Interviewer: What chemical problem does this site on Stage 0 sporulation protein A homolog pose?

Designer: A helix and a neighboring strand expose hydrophobic side chains, bordered by charged residues and loops. A binder has to cover the greasy part while accommodating polar groups that would otherwise face water. Every structure and outcome here is computed, with no binding measurement behind it.

Interviewer: The target sequence is: MGELKFVVVDDAVFMRTLIKRMIEENINYHVVGEGANGREAIEQAKRNQPDIMTLDITMPEMDGIMAIKEILEVSPATKIIMVSAMGQQAMVIDAIKMGAKDFIVKPFDKTRVQQAIENVINL

The starting minibinder, 87 residues long, is: STVKEYFEALEEFEKVFEVYDKLVKKGKMTEDDFEKLIEKLEEFAEIVEEFEEEMPDLDEKTKKKFYKRVEKILQKVVRIYNRYEAQ

Computed backbone of the complex, before any changes:
């Protein structure tokens, strides 16, 4: 049906690999870029104009919250799904107020990732 | 505040957000209602932060139960928020 482009942003290589595998279990979903901090998230949004970005909250140099407004400025159609650790729910609230459309909490499985994608796909 | 009081606060927030959920599902949520939702969401965030600060030594099972309930509440709030903006 429709193919979707994703960017995955997390400072941990293992986490990016895990999220990419969970996304790409759907053959119509393609991870077209990755980033390790908020600055790289903005660059990837500009370069790739992804349909969906998964965006970790805590990252070195520039965290995900600080990047949200600029990501949406350079790629207005991108739907941002926040990735948070347990105990970061107040920061998730800030992200939603800034324009993020859903969130997932570590640890998560493929079912939760796919559900979050479906929740935002038609917004 | 005690652990019990924090869980009771979560129950009260659940009840408040359920009211907004019904309003948005019926297409009756006004801009004033949305502003009040945001204020309640900020109050909710403050309670979650306070729990984290005041309960550092709480057992992990109880902490996980608290945060799982917070997660479920946030999932409802996200749905309300997105539905309102789509109207």
């Amino acid at each position: 049906m429709g193919e979707l482009k994703f960017v995955v942003v997390d400072d941990a290589v293992f986490m990016r690999t895990l999220i990419k595998r969970m996304i790409e279990e759907n053959i119509n979903y393609h991870v077209v870029g990755e980033g390790a901090n908020g600055r790289e998230a903005i660059e990837q949004a500009k370069r790739n104009q992804p349909d969906i970005m998964t965006l970790d909250i805590t990252m070195p140099e520039m965290d995900g919250i600080m990047a949200i407004k600029e990501i949406l400025e350079v790629s207005p159609a991108t739907k941002i799904i926040m990735v948070s650790a347990m105990g970061q729910q107040a920061m998730v609230i800030d992200a939603i107020k800034m324009g993020a459309k859903d969130f997932i909490v570590k640890p998560f499985d493929k079912t939760r990732v796919q559900q979050a994608i479906e929740n935002v796909i038609n917004l | 505040s005690t652990v019990k009081e924090y869980f009771e606060a979560l129950e009260e927030f659940e009840k408040v957000f359920e009211v907004y959920d019904k309003l948005v599902k019926k297409g009756k949520m006004t801009e004033d209602d949305f502003e009040k939702l945001i204020e309640k969401l900020e109050e909710f965030a403050e309670i979650v932060e306070e729990f984290e600060e005041e309960m550092p030594d709480l057992d992990e099972k109880t902490k996980k139960k608290f945060y799982k309930r917070v997660e479920k509440i946030l999932q409802k709030v996200v749905r309300i928020y997105n539905r309102y903006e789509a109207q």

Each candidate edits the binder's best version so far, the baseline. Take L74→H/Q75→M. Binder L74 sits against target Q89, V92, I93 and F103, and binder Q75 also meets that phenylalanine. Does the pair help, hurt or do nothing?

Designer: It is predicted to hurt badly. H74 keeps those neighbors and hydrogen bonds to target Q89, M75 stays on target F103, and binder V48 and E52 gain contacts. Burying a polar ring among hydrophobic groups probably costs more than all this repays, though the two edits are not separated.

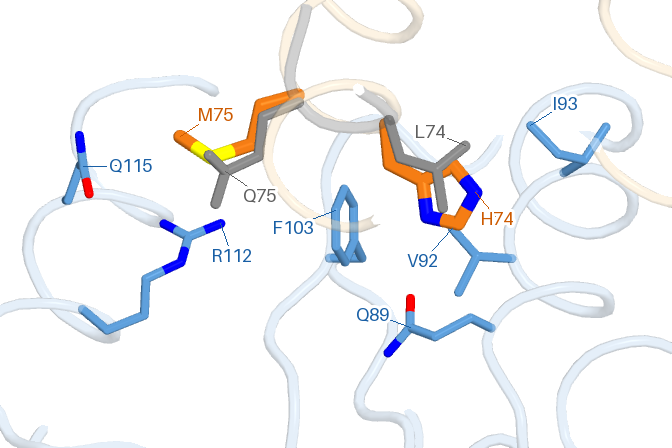
L74→H/Q75→M is shown near target Q89, V92, I93 and F103, with old side chains gray, new ones orange and target residues blue. Here and below, any dashes link polar atoms that lie close in one sampled model; only those that persist from model to model count as bonds in the text.

Interviewer: Binder R79 has no lasting contact with the target. How does R79→M affect affinity?

Designer: Predicted affinity shows no discernible change. Methionine finds no steady partner either, which probably explains the indifference, and the baseline stands.

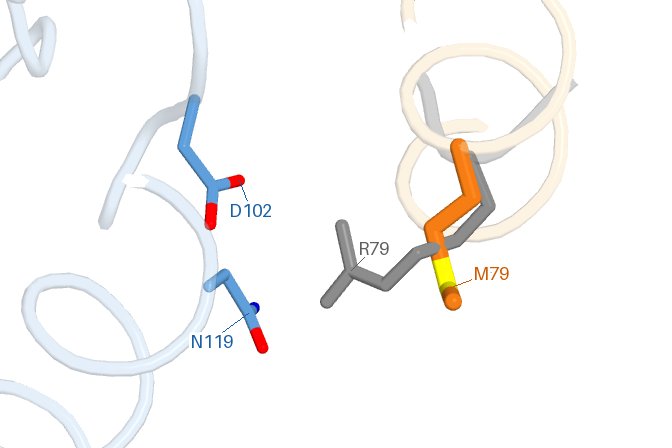
R79→M is shown with target D102 and N119.

Interviewer: What is the verdict on Q75→R, replacing the glutamine that rests on target F103?

Designer: Indifferent, with no real change in modelled binding. R75 keeps that contact and reaches target R112, while binder L41 picks up target K97. Repulsion between the arginines may offset the extra packing.

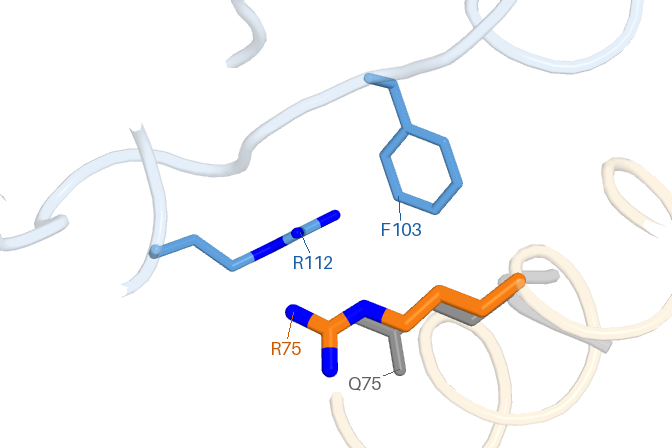
Q75→R is shown with target F103 and R112.

Interviewer: Binder A45 touches target A90, and binder Q75 touches target F103. Is A45→F/Q75→V a downgrade?

Designer: Yes, a large predicted downgrade. The binder cannot be placed reliably on the target, so there are no contacts to interpret. A rigid ring may fit poorly where alanine sits, but the valine could contribute too.

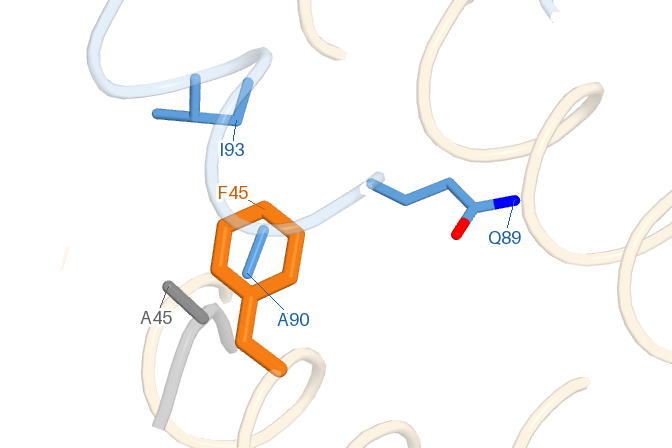
A45→F is shown with target Q89, A90 and I93.

Interviewer: Would Y67→Q/R79→S be a gain or a loss? Binder Y67 lies against the target loop at M86 and G87, while binder R79 has no steady partner.

Designer: A predicted loss. Q67 keeps target M86 but loses G87, and S79 remains unengaged. I suspect the broad aromatic ring covers the loop better, although serine could also destabilize the binder's helix.

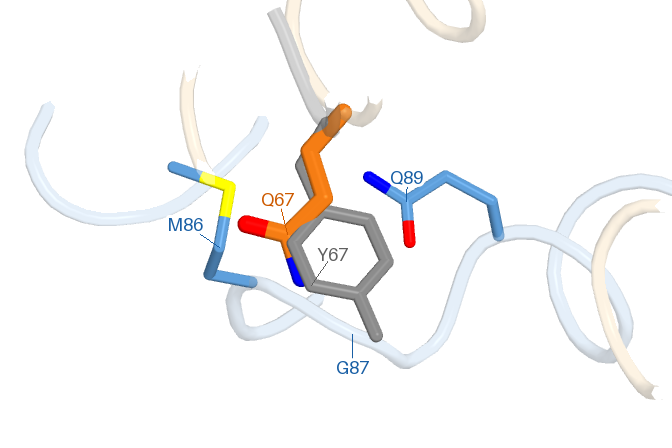
Y67→Q is shown with target M86, G87 and Q89.

Interviewer: Binder E49 contacts target A90, and binder E85 forms a salt bridge with target K101. Does E49→S/E85→A loosen the hold?

Designer: Yes, the modelled hold is reduced. S49 only grazes target A90, and A85 cannot make the salt bridge. Both shorter side chains give something up, so either or both may be responsible.

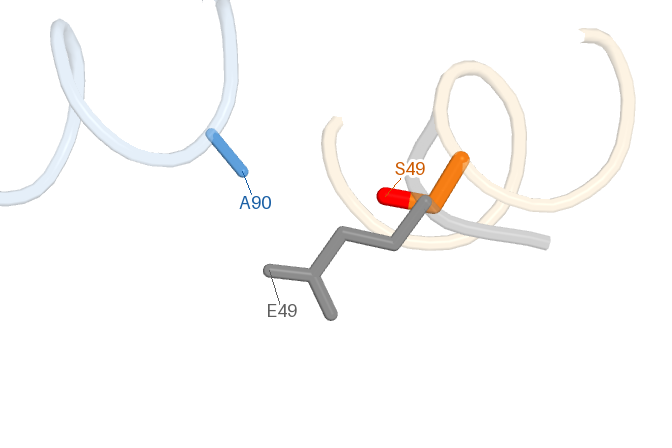
E49→S is shown with target A90.

Interviewer: How do you rate E49→R/Y81→I? The glutamate again starts on target A90, and the tyrosine leans on target I96.

Designer: It helps in the prediction, and both edits enter the baseline. R49 stays on target A90 and adds a salt bridge to D94, while I81 hardly reaches target I96. Offering a positive charge to the aspartate is a plausible explanation, but neither edit is assessed alone.

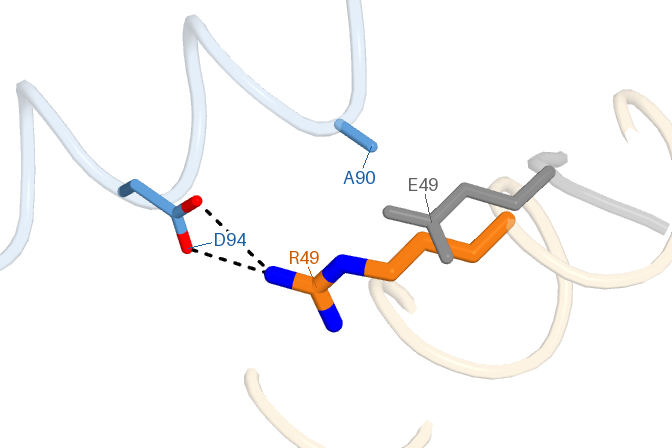
E49→R is shown with target A90 and D94.

Interviewer: In this baseline, binder L74 touches target Q89, I93 and F103. What does L74→I do to affinity?

Designer: Predicted affinity increases, and the edit is carried forward. I74 keeps those partners and also meets target V92, while binder E52 gains hydrogen bonds to the backbone of target Q89 and A90. Isoleucine is similarly hydrophobic but branches nearer the backbone, a shape that may seat the binder better. The contacts alone do not establish the cause.

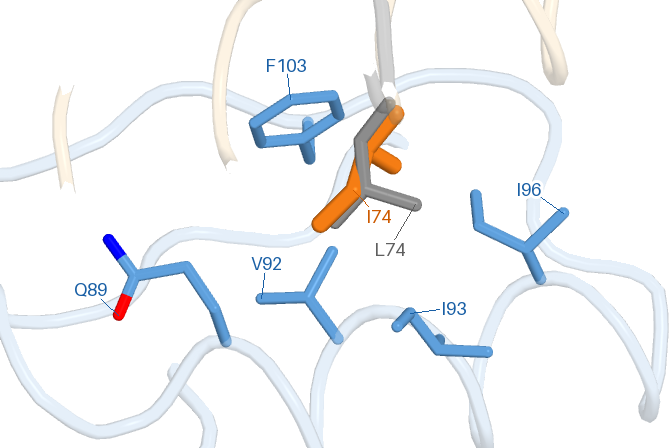
L74→I is shown with target Q89, V92, I93, I96 and F103.

Interviewer: Binder F44 rests on target I93, and binder Q75 on target F103. What is the verdict on F44→Y/Q75→S?

Designer: No real change in computed binding, so neither edit is kept. Y44 still meets target I93, presumably because the ring is preserved. S75 scarcely touches target F103, suggesting that this contact matters little, unless the edits offset each other.

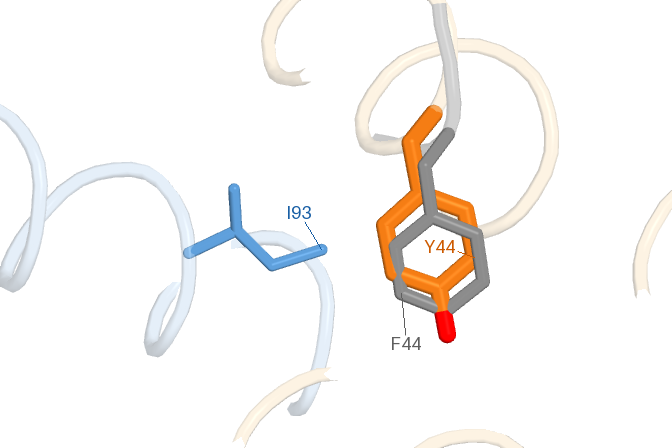
F44→Y is shown with target I93.

Interviewer: Binder N82 hydrogen bonds to the backbone of target K101 and lies against L123. Should N82→M count as a downgrade?

Designer: Yes, a predicted downgrade. M82 touches both target residues but loses the hydrogen bond. Binder E71 also leaves target V105, and binder V78 leaves target F103. The short amide may anchor this end of the helix in a way that nonpolar contact cannot.

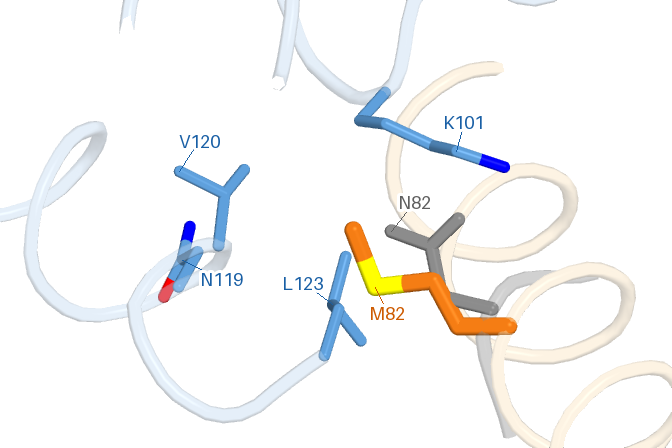
N82→M is shown with target K101, N119, V120 and L123.

Interviewer: L41→V/N82→Y changes that same asparagine, along with a leucine touching target I93 and K97. Gain or loss?

Designer: A large computed loss. V41 keeps target K97 but no longer reaches I93. Y82 stays on target L123 and hydrogen bonds to the backbone of N122 instead of K101. Binder V48 and E52 gain contacts, while binder K64 and V78 lose target M86 and F103, respectively. This suggests a shifted fit, with a new hydrogen bond failing to compensate.

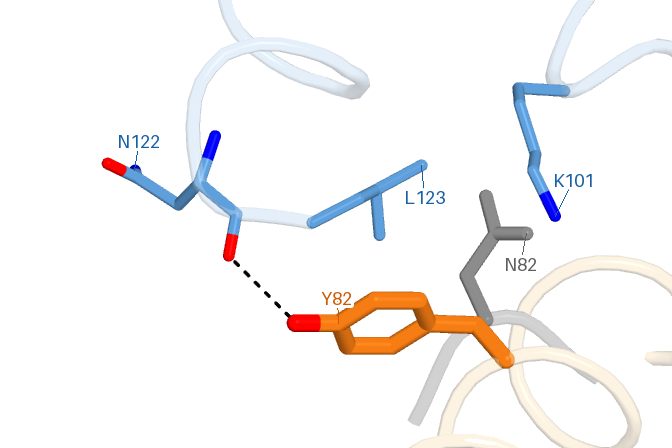
N82→Y is shown with target K101, N122 and L123.

Interviewer: Binder E52 hydrogen bonds to the backbone of target Q89 and A90. Does E52→V weaken the hold?

Designer: No, the predicted hold is about the same. V52 loses those bonds and merely brushes target G87. Binder V48, K64 and I74 also lose touch with target Q89, M86 and V92, respectively. The contacts do not explain why so little changes.

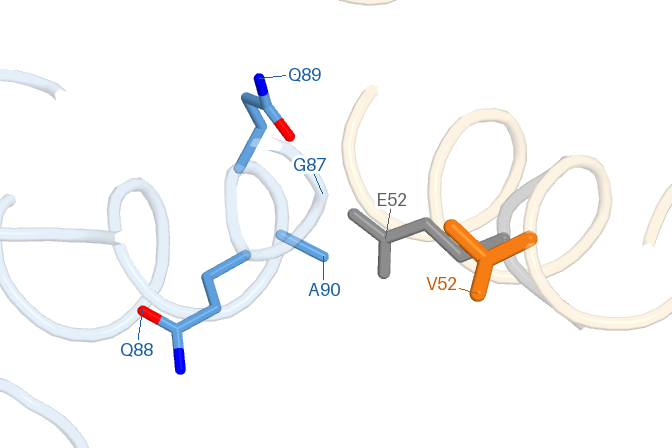
E52→V is shown with target G87, Q88, Q89 and A90.

Interviewer: Starting from the same glutamate and its backbone bonds, how do you rate E52→Q?

Designer: Neutral in the prediction, so E52 stays. Q52 bonds to the backbone of target G87 instead. Binder K68 replaces K64 against target M86, and binder V48 leaves target Q89. Together with the valine result, this suggests that hydrogen bonds here offer little over bonding to water.

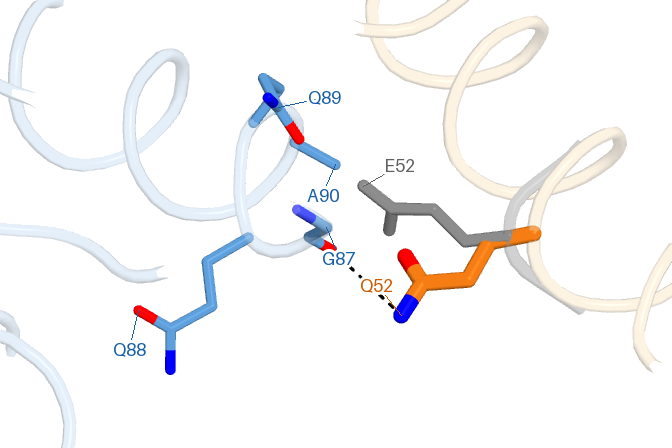
E52→Q is shown with target G87, Q88, Q89 and A90.

Interviewer: Binder K64 lies against target M86. What is the effect of reversing its charge with K64→E?

Designer: There is no discernible effect on computed affinity, and the baseline is unchanged. E64 also touches target M86. That partner is uncharged, so the carbon portion of either side chain probably serves.

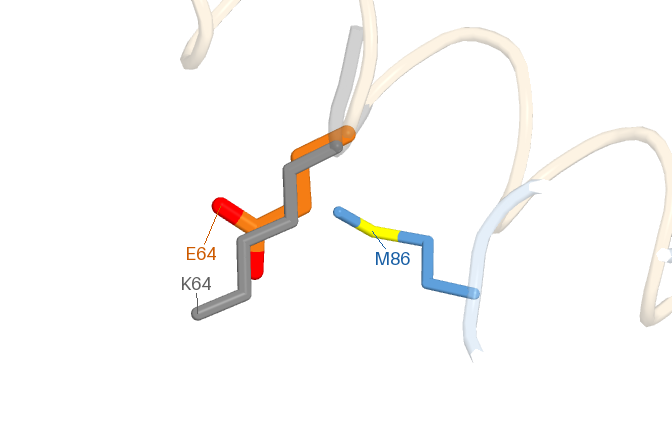
K64→E is shown with target M86.

Interviewer: What is the verdict on Q75→R in the present baseline, where the glutamine still touches target F103?

Designer: Indifferent again for predicted binding, so it is not kept. R75 contacts target F103, this time without steadily meeting R112. Repulsion therefore seems unnecessary to explain the earlier result, and the position may simply be tolerant.

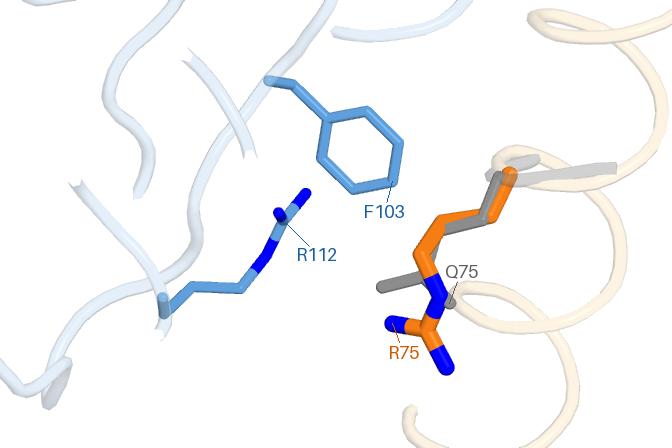
Q75→R is shown with target F103 and R112.

Interviewer: Is L41→V/N82→V a downgrade? The leucine spans target I93 and K97, and the asparagine engages target L123 and the backbone of K101.

Designer: Yes, it is modelled as a downgrade. V41 retains only target K97, and V82 only target L123. Lost packing and the lost hydrogen bond could both matter. The drop is smaller than with L41→V/N82→Y, so in that setting tyrosine costs more than valine, perhaps through its bulk.

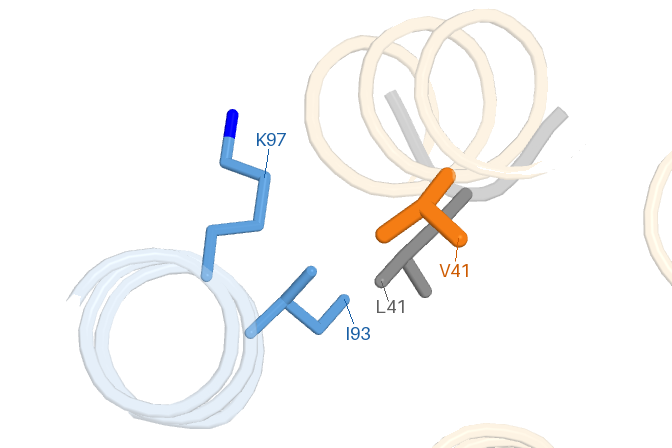
L41→V is shown with target I93 and K97.

Interviewer: Binder A45 now sits against target I93. Would A45→K be a gain or a loss?

Designer: A predicted gain, and it joins the baseline. K45 lies along target A90, I93 and D94 and forms a salt bridge with D94, while binder R49 leaves target A90. Packing and charge pairing apparently outweigh the nearby positive charge of target K97. There is room for a long, flexible chain here, so any trouble with phenylalanine probably involves shape or chemistry more than size.

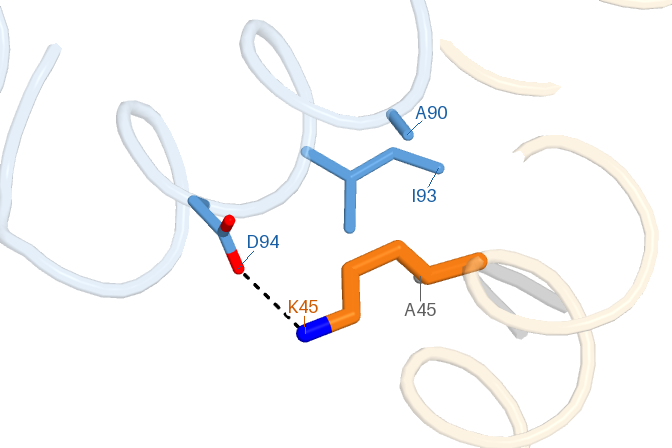
A45→K is shown with target A90, I93 and D94.

Interviewer: Which candidate ranks highest overall?

Designer: The one carrying A45→K/E49→R/L74→I/Y81→I, which ranks far above the start and has a confidently predicted interface. Its sequence is: STVKEYFEALEEFEKVFEVYDKLVKKGKMTEDDFEKLIEKLEEFKEIVREFEEEMPDLDEKTKKKFYKRVEKIIQKVVRIINRYEAQ

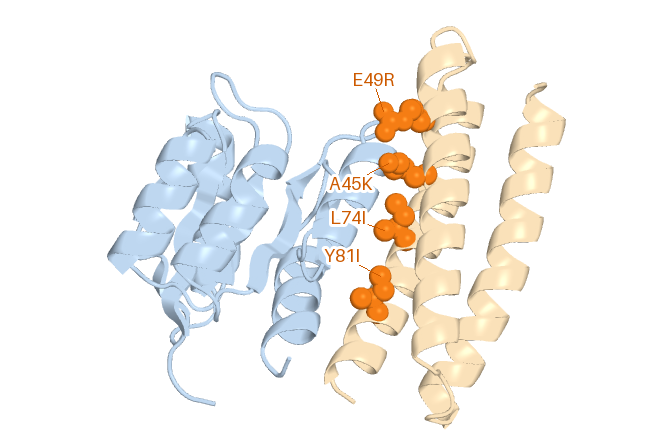
The whole final complex is shown with the target pale blue, the binder pale orange and side chains that differ from the start as orange spheres.

Interviewer: What does this target want from a binder?

Designer: The predictions favor a hydrophobic center over target V92, I93, I96 and F103. Isoleucine is preferred to leucine at binder position 74, with binder L41, F44 and V78 supplying the surrounding packing. At the edges, they favor a flexible positive side chain near target D94, most clearly binder K45, and asparagine at binder position 82 to bond with the backbone of target K101. Binder R49 and I81 make no steady contact in the final complex, so their contribution there is uncertain.

Paired edits more tentatively support keeping binder Y67 on the target's M86 loop and binder E85 opposite target K101. Binder positions 52, 64, 75 and 79 tolerate the single edits made there, without benefit. The predictions argue against replacing binder N82 with methionine, valine or especially tyrosine. They also caution against binder H74, F45 and V41, although those three appear only in paired edits.